Engineer: What sort of surface does this 65-residue minibinder cover on proteasome chaperone 4 from Saccharomyces cerevisiae?

The target sequence is MLVKTISRTIESESGFLQPTLDVIATLPADDRSKKIPISLVVGFKQEASLNSSSSLSCYYYAIPLMRDRHINLKSGGSNVVGIPLLDTKDDRIRDMARHMATIISERFNRPCYVTWSSLPSEDPSMLVANHLYILKKCLDLLKTELGE

The starting binder is MSGLSKEERKKLRKRLRRAILIVDEMIEFTREYYSDGGNRRFQRSVIKTLRKIKAKFEKELKENQ

Predicted starting complex, target first:
Amino acid sequence: MLVKTISRTIESESGFLQPTLDVIATLPADDRSKKIPISLVVGFKQEASLNSSSSLSCYYYAIPLMRDRHINLKSGGSNVVGIPLLDTKDDRIRDMARHMATIISERFNRPCYVTWSSLPSEDPSMLVANHLYILKKCLDLLKTELGE
Amino acid sequence: MSGLSKEERKKLRKRLRRAILIVDEMIEFTREYYSDGGNRRFQRSVIKTLRKIKAKFEKELKENQ
Repeated sequence: MLVKTISRTIESESGFLQPTLDVIATLPADDRSKKIPISLVVGFKQEASLNSSSSLSCYYYAIPLMRDRHINLKSGGSNVVGIPLLDTKDDRIRDMARHMATIISERFNRPCYVTWSSLPSEDPSMLVANHLYILKKCLDLLKTELGE
Repeated sequence: MSGLSKEERKKLRKRLRRAILIVDEMIEFTREYYSDGGNRRFQRSVIKTLRKIKAKFEKELKENQ
């Protein structure tokens, strides 16, 4: 088996992350193929029902860049290149998907796809904190499932 | 005021203390993960925002002592 799919529900905690978060991940089943990407689908299950919040989506792809070891150290540029595969008018969702895909791709040295279908909160002041919390939870999940 | 029982207020304080701890964890995560020079402006902006959120929770905690 080349890939495995997991589903995880991350519960809201302490008023910090109010909606329950659903994550669906497709992962390499073992280390034998470095070409198998990490794929995440991230969405919020709003208690405001089956509403339109699920209609916003972004699909972002990031891949590690291994140009040349002795060139890149002074540029300050990213070691990962990102490509929006399905863009959105909502810059906040795109930025969250881009950050998540980029960080995961760099951390695990694998291609990474991220689909993000909803905003974590309507409160703009909480958006950054919620994004970082979700990112940390996804990283912890991936570390566990990929054996670090 | 008249809306919160003693037990409800105690539960709120516990939730706020936990939220403050989580914000502190996110500040440290941001310092470690975005320490690369290309991300320094983003890092400063994020930490500034997180500190505002923490201060809001701390004020709310104080008001519900």

Analyst: The site is mostly helical, with an adjoining loop. All structures and effects here are computed rather than measured, and each comparison rests on a model's assessment of the interface.

Engineer: What happens with tyrosine in place of both Ile22 and Val23 in the binder's first helix, and asparagine in place of Lys56 in its second?

Analyst: Predicted binding is reduced, so the start stays. Neither design has a reliable placement on the target, so contacts cannot explain the difference.

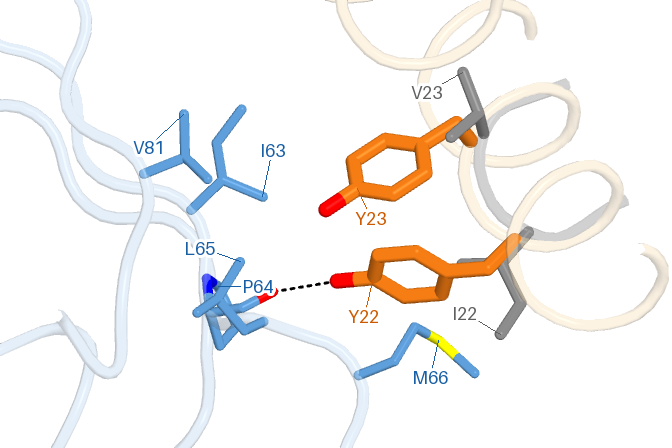
Tyrosine in place of Ile22 and Val23, designs overlaid, with old side chains gray, new ones orange, and target Ile63, Leu65 and Met66 blue. Dashes in these pictures mark polar contacts in a single prediction; the discussion ignores those that don't recur across predictions.

Engineer: And leucine in place of Arg15, glutamine in place of Ala19 and histidine in place of Lys56?

Analyst: This variant ranks worse than the start and is dropped. With mutations in both helices, the binder still has no dependable pose to interpret.

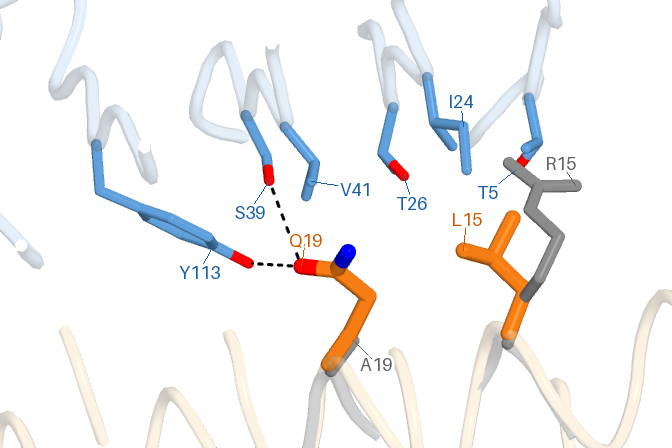
Leucine in place of Arg15 and glutamine in place of Ala19, designs overlaid, with target Ile24, Val41 and Tyr113.

Engineer: What about leucine in place of Met26, phenylalanine in place of Tyr34 and glutamate in place of Gly38?

Analyst: Predicted binding is greatly improved, making this the best design so far. The binder now has a defined pose. Its first-helix Leu26 rests on target Ala129, Leu132 and Tyr133, its loop residue Phe34 meets target His99, Ile103, Leu132 and Leu135, and its second-helix Glu38 hydrogen-bonds to the backbone of target Ser78. Leucine and a ring without a hydroxyl plausibly suit this largely nonpolar patch, though no mutation can be credited alone.

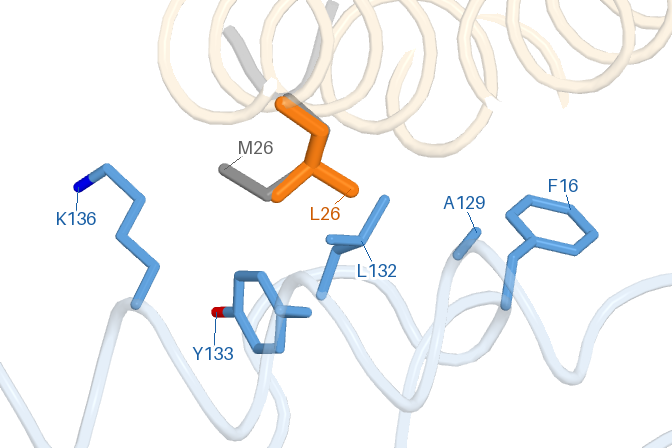
Leucine in place of Met26, with target Ala129, Leu132 and Tyr133.

Engineer: On that design, how do phenylalanine in place of Thr30, threonine in place of Gly37 and phenylalanine in place of Leu50 fare?

Analyst: They rank far worse, and the pose becomes uncertain. Beforehand, binder Thr30 grazes target Leu132, binder Leu50 lies against target Ala129 and Leu132, and binder Gly37 has no lasting contact. Two new rings may crowd the same spot.

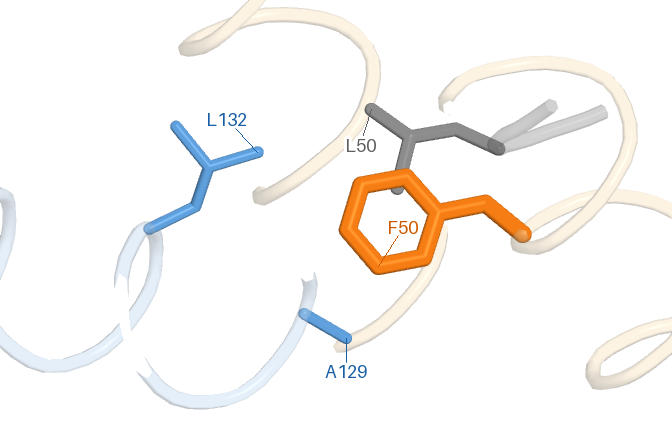
Phenylalanine in place of Leu50, with target Ala129 and Leu132.

Engineer: Take glutamate in place of both Ser5 and Arg15, with serine in place of Glu38.

Analyst: Predicted binding is essentially unchanged, so these are not kept. Binder position 5 stays off the target. Positions 15 and 38 lose hydrogen bonds to the target backbone at Ser14 and Ser78, although Glu15 still touches target Phe16. Those bonds seem dispensable, or new contacts, such as binder Leu12 on target Phe16, compensate.

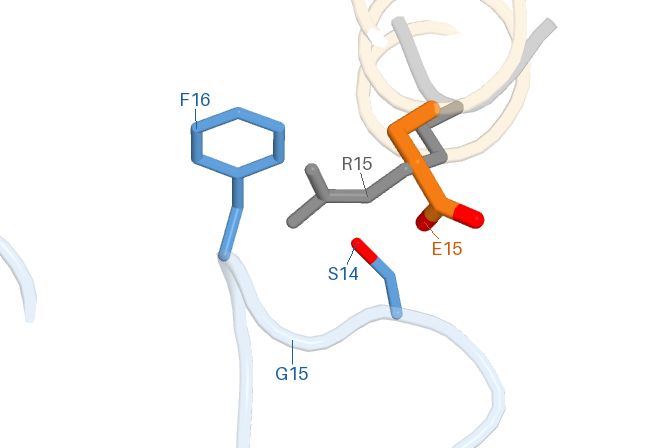
Glutamate in place of Arg15, with target Ser14, Gly15 and Phe16.

Engineer: What of aspartate in place of Tyr33 and asparagine in place of Leu50?

Analyst: The pair is predicted to diminish binding sharply, leaving no reliable pose. Tyr33, in the binder's first helix, otherwise covers target Ile103 and Leu139 and hydrogen-bonds to target Lys143. Short polar side chains probably cannot replace that packing, or that of binder Leu50.

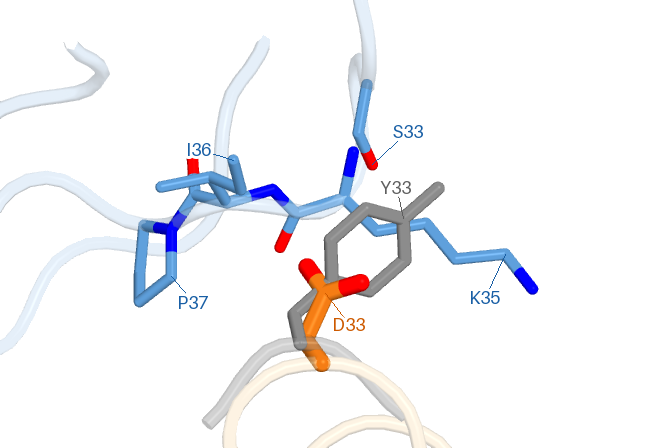
Aspartate in place of Tyr33, designs overlaid, with target Lys35, Ile36 and Pro37.

Engineer: And glutamate in place of Phe29, with histidine in place of Gly37?

Analyst: That ranks far worse, with no settled placement. The binder's first-helix Phe29 normally nestles among target Leu132, Leu135, Lys136 and Leu139. Burying a charge there is the likely problem, but the histidine may contribute.

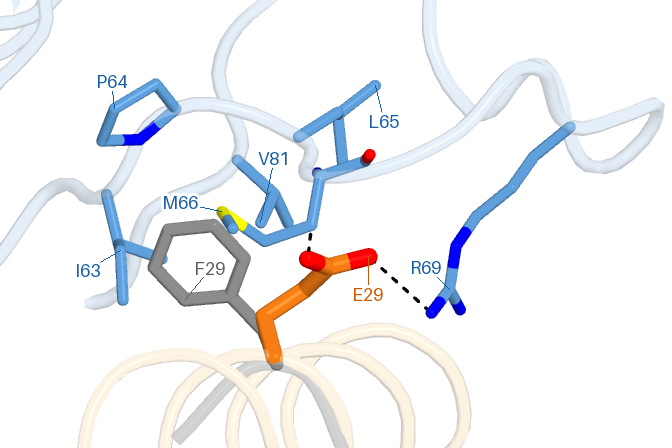
Glutamate in place of Phe29, designs overlaid, with target Leu65, Met66 and Arg69.

Engineer: What does proline in place of Ile22 do?

Analyst: Predicted binding is greatly reduced. Binder Ile22 sits against target Leu17 and Tyr133, whereas the proline variant cannot be placed with confidence. Proline lacks the backbone hydrogen that a helix needs, so it may distort the first helix as well as remove packing.

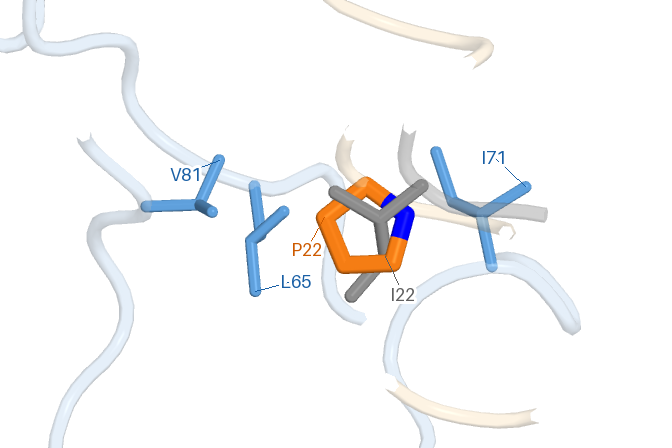
Proline in place of Ile22, designs overlaid, with target Leu65, Ile71 and Val81.

Engineer: How about alanine in place of Val46, in the second helix?

Analyst: It is predicted to boost binding greatly, and joins the best design so far. Valine presses on target Val128, while alanine only brushes target Val128 and Leu132, and binder Phe42 gains contact with that leucine. The smaller side chain may let its neighbors settle more snugly, so a position can help by taking up less room.

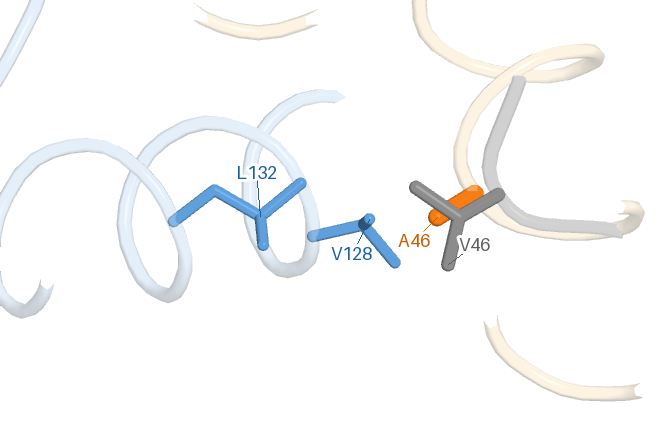
Alanine in place of Val46, with target Val128 and Leu132.

Engineer: What follows from methionine in place of Ala19 and tyrosine in place of Asn39?

Analyst: The variant ranks far worse and adopts another pose. Originally, binder Ala19 skims target Ser14 and Phe16, and binder Asn39 skims target Arg98 and His99. Now the methionine meets target Ile83, and the tyrosine meets target Met1, Lys35 and Ile36. This pair alone cannot show which mutation is responsible.

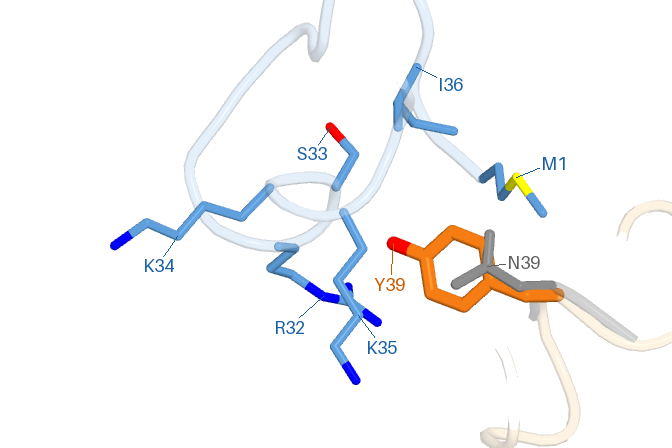
Tyrosine in place of Asn39, designs overlaid, with target Met1, Lys35 and Ile36.

Engineer: And methionine in place of Ala19 by itself?

Analyst: Predicted binding is about the same, so alanine stays. Methionine makes the same glancing contact with target Ser14 and Phe16, suggesting that this first-helix position has spare room but little to gain from filling it.

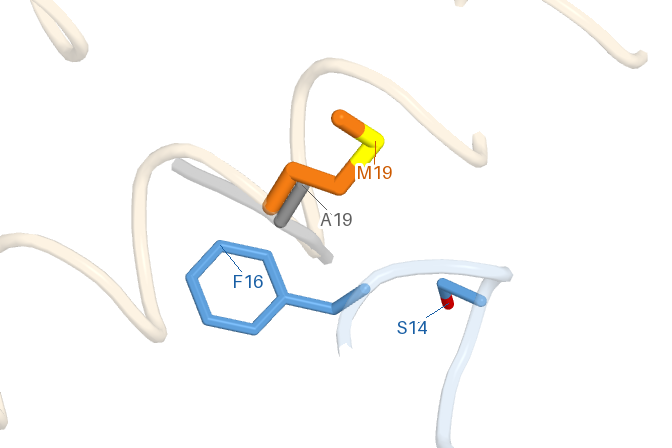
Methionine in place of Ala19, with target Ser14 and Phe16.

Engineer: And tyrosine in place of Asn39 by itself?

Analyst: Predicted binding is sharply reduced, enough to account for the pair's result. The pose changes again, with tyrosine against target Lys35 and Ile36 and hydrogen-bonded to the backbone of target Arg32. A bulky ring early in the second helix may not fit beside target Arg98 and His99.

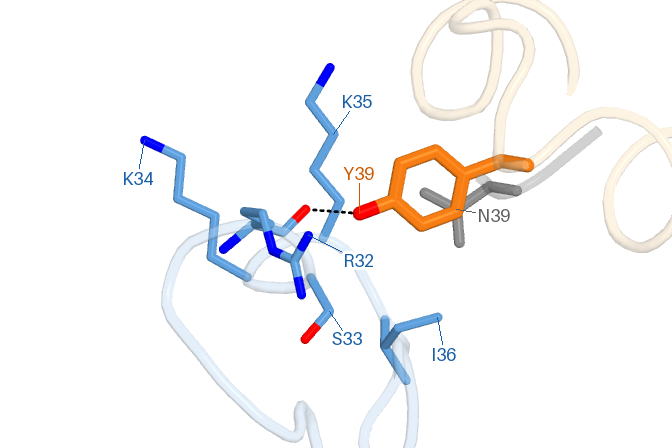
Tyrosine in place of Asn39, designs overlaid, with target Arg32, Lys35 and Ile36.

Engineer: Consider leucine in place of Arg18, with tryptophan in place of both Tyr33 and Ile53.

Analyst: It ranks far worse and lacks a trustworthy pose. Leucine cannot keep binder Arg18's salt bridge to target Glu13. The tryptophans may also be too large where binder Tyr33 meets target Ile103 and Leu139, or where binder Ile53 meets target Met126. These causes cannot be separated.

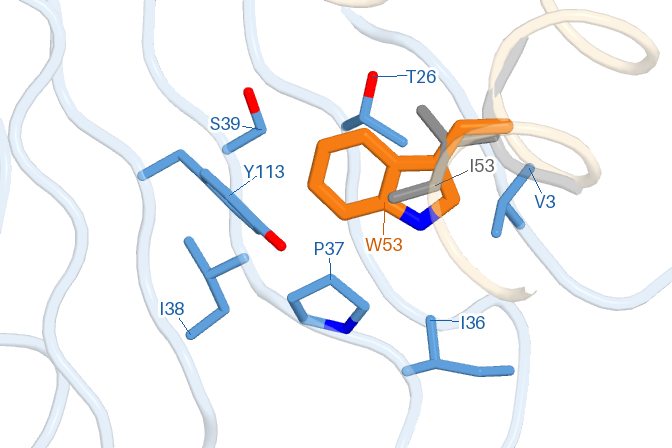
Tryptophan in place of Ile53, designs overlaid, with target Ile36, Pro37 and Ile38.

Engineer: What about glycine in place of Arg18, methionine in place of Ala19 and leucine in place of Thr49?

Analyst: Together they are predicted to diminish binding. The methionine makes fuller contact with target Ser14 and Phe16, as the leucine does with target Val128. However, the salt bridge to target Glu13 disappears, and binder Leu50 leaves target Leu132. Those losses, and glycine's tendency to loosen helices, may outweigh the added packing.

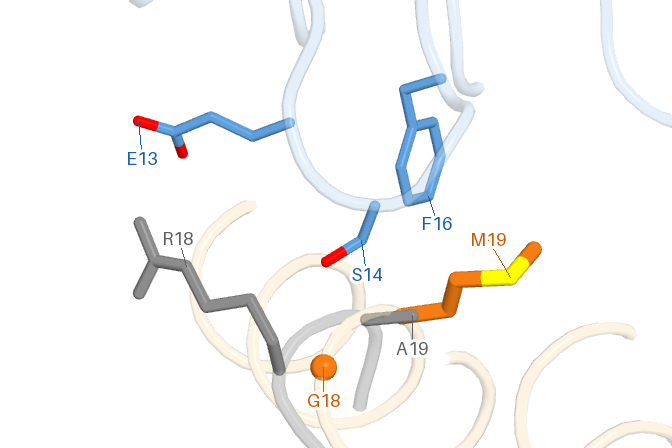
Glycine in place of Arg18 and methionine in place of Ala19, with target Glu13, Ser14 and Phe16.

Engineer: How does aspartate in place of Tyr33 fare alone?

Analyst: It ranks far worse, and this single mutation is enough to unsettle the pose. A short, charged side chain is presumably a poor substitute for a ring lying across the target's nonpolar Ile103 and Leu139.

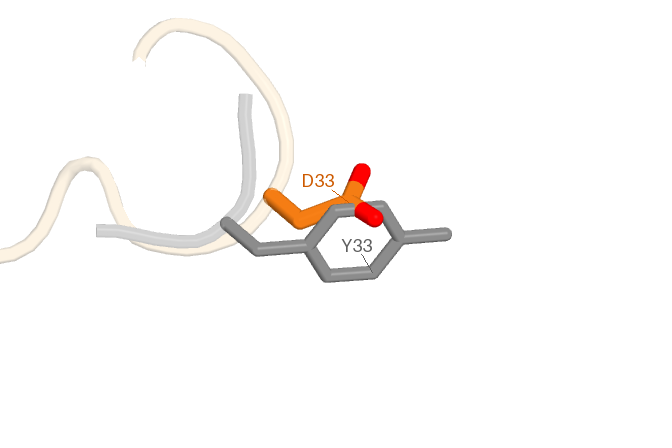
Aspartate in place of Tyr33, designs overlaid, with no target residue near enough to draw.

Engineer: And serine in place of Asp36, with leucine in place of Ile53?

Analyst: Predicted binding is slightly improved, and both enter the best design so far. In the binder's loop, Asp36 grazes target Gly77 and Ser78, while serine has no steady partner. Leucine keeps isoleucine's contact with target Met126. The contacts do not explain the gain, though leucine generally favors helices more.

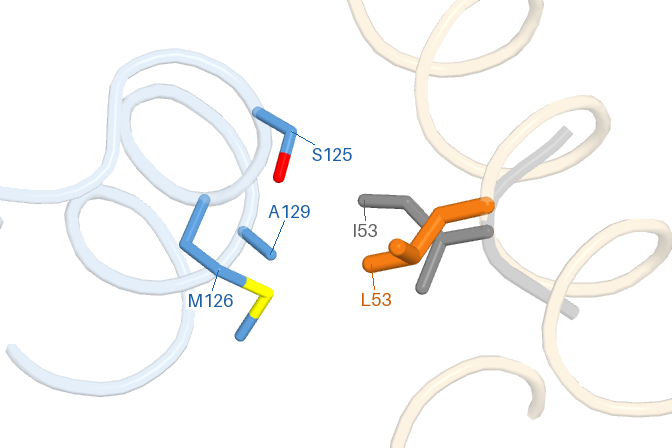
Leucine in place of Ile53, with target Ser125, Met126 and Ala129.

Engineer: What happens with tryptophan in place of both Ile22 and Phe57?

Analyst: Predicted binding is effectively unchanged, and neither is kept. Binder Trp22 retains contact with target Glu13, Phe16 and Tyr133, adds a hydrogen bond to that glutamate, and reaches target Lys136 and Lys137. Binder Trp57 leans on target Phe16 and Met126, where phenylalanine only brushes the latter. Losses elsewhere, including binder Arg18's salt bridge, may cancel these gains.

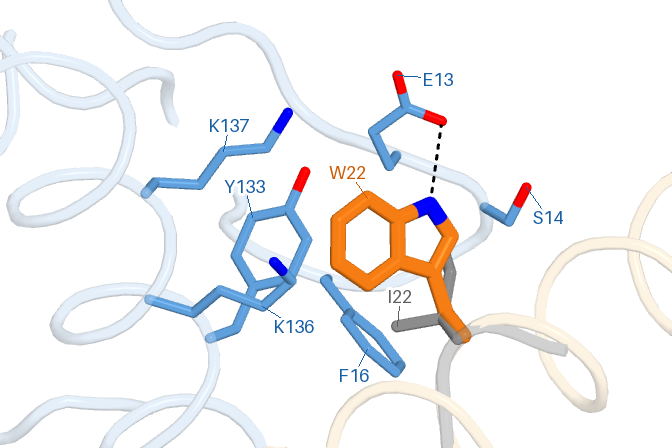
Tryptophan in place of Ile22, with target Glu13, Phe16, Tyr133 and Lys136.

Engineer: And tyrosine in place of Phe42?

Analyst: It ranks about the same, so phenylalanine stays. This second-helix ring keeps its contact with target His99 but loses target His131 and Leu132. Gains elsewhere, including a salt bridge from binder Lys56 to target Asp123, may make up the difference.

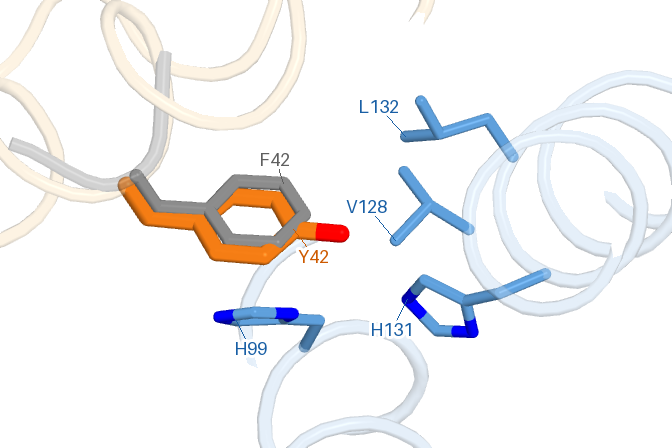
Tyrosine in place of Phe42, with target His99, His131 and Leu132.

Engineer: Which design ranks best overall?

Analyst: The binder carrying Leu26, Phe34, Ser36, Glu38, Ala46 and Leu53 ranks far better than the start and has a confidently predicted interface.

Its sequence is MSGLSKEERKKLRKRLRRAILIVDELIEFTREYFSSGENRRFQRSAIKTLRKLKAKFEKELKENQ

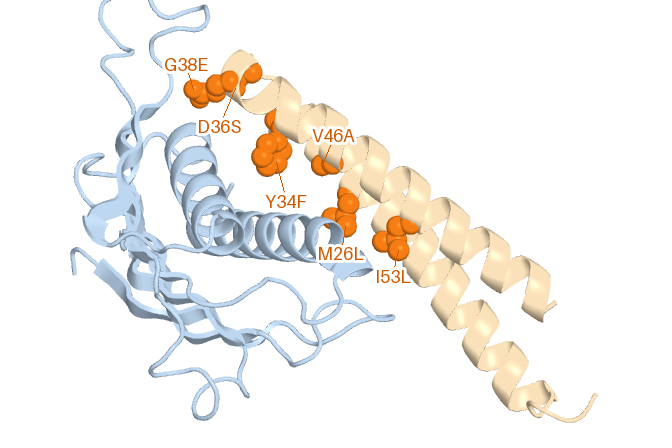
The whole final complex, with the target pale blue, the binder pale orange and side chains that differ from the start as orange spheres.

Engineer: So what does this target want from a binder?

Analyst: The predictions favor a nonpolar face centered on target Leu132, built from binder Leu26, Phe29, Phe34, Phe42 and Leu50, with tyrosine tolerated at 42. Beside it, they favor an aromatic Tyr33 over target Ile103 and Leu139, and a small alanine at binder position 46. Single mutations support those two choices, while much of the rest is inferred from contacts and combined mutations.

Toward the edge, the favored binder puts nonpolar Ile22 against target Phe16 and Tyr133, Leu53 against target Met126, and a positive Arg18 opposite target Glu13. Binder positions 5, 15, 19 and 38 appear more forgiving.

The predictions disfavor proline at binder position 22, aspartate at 33 and tyrosine at 39. Less directly, they argue against charged or polar residues at 29 and 50, and against crowding 30 and 50 with rings. Overall, they favor side chains that fit the nonpolar patch over ones that simply touch more of the target.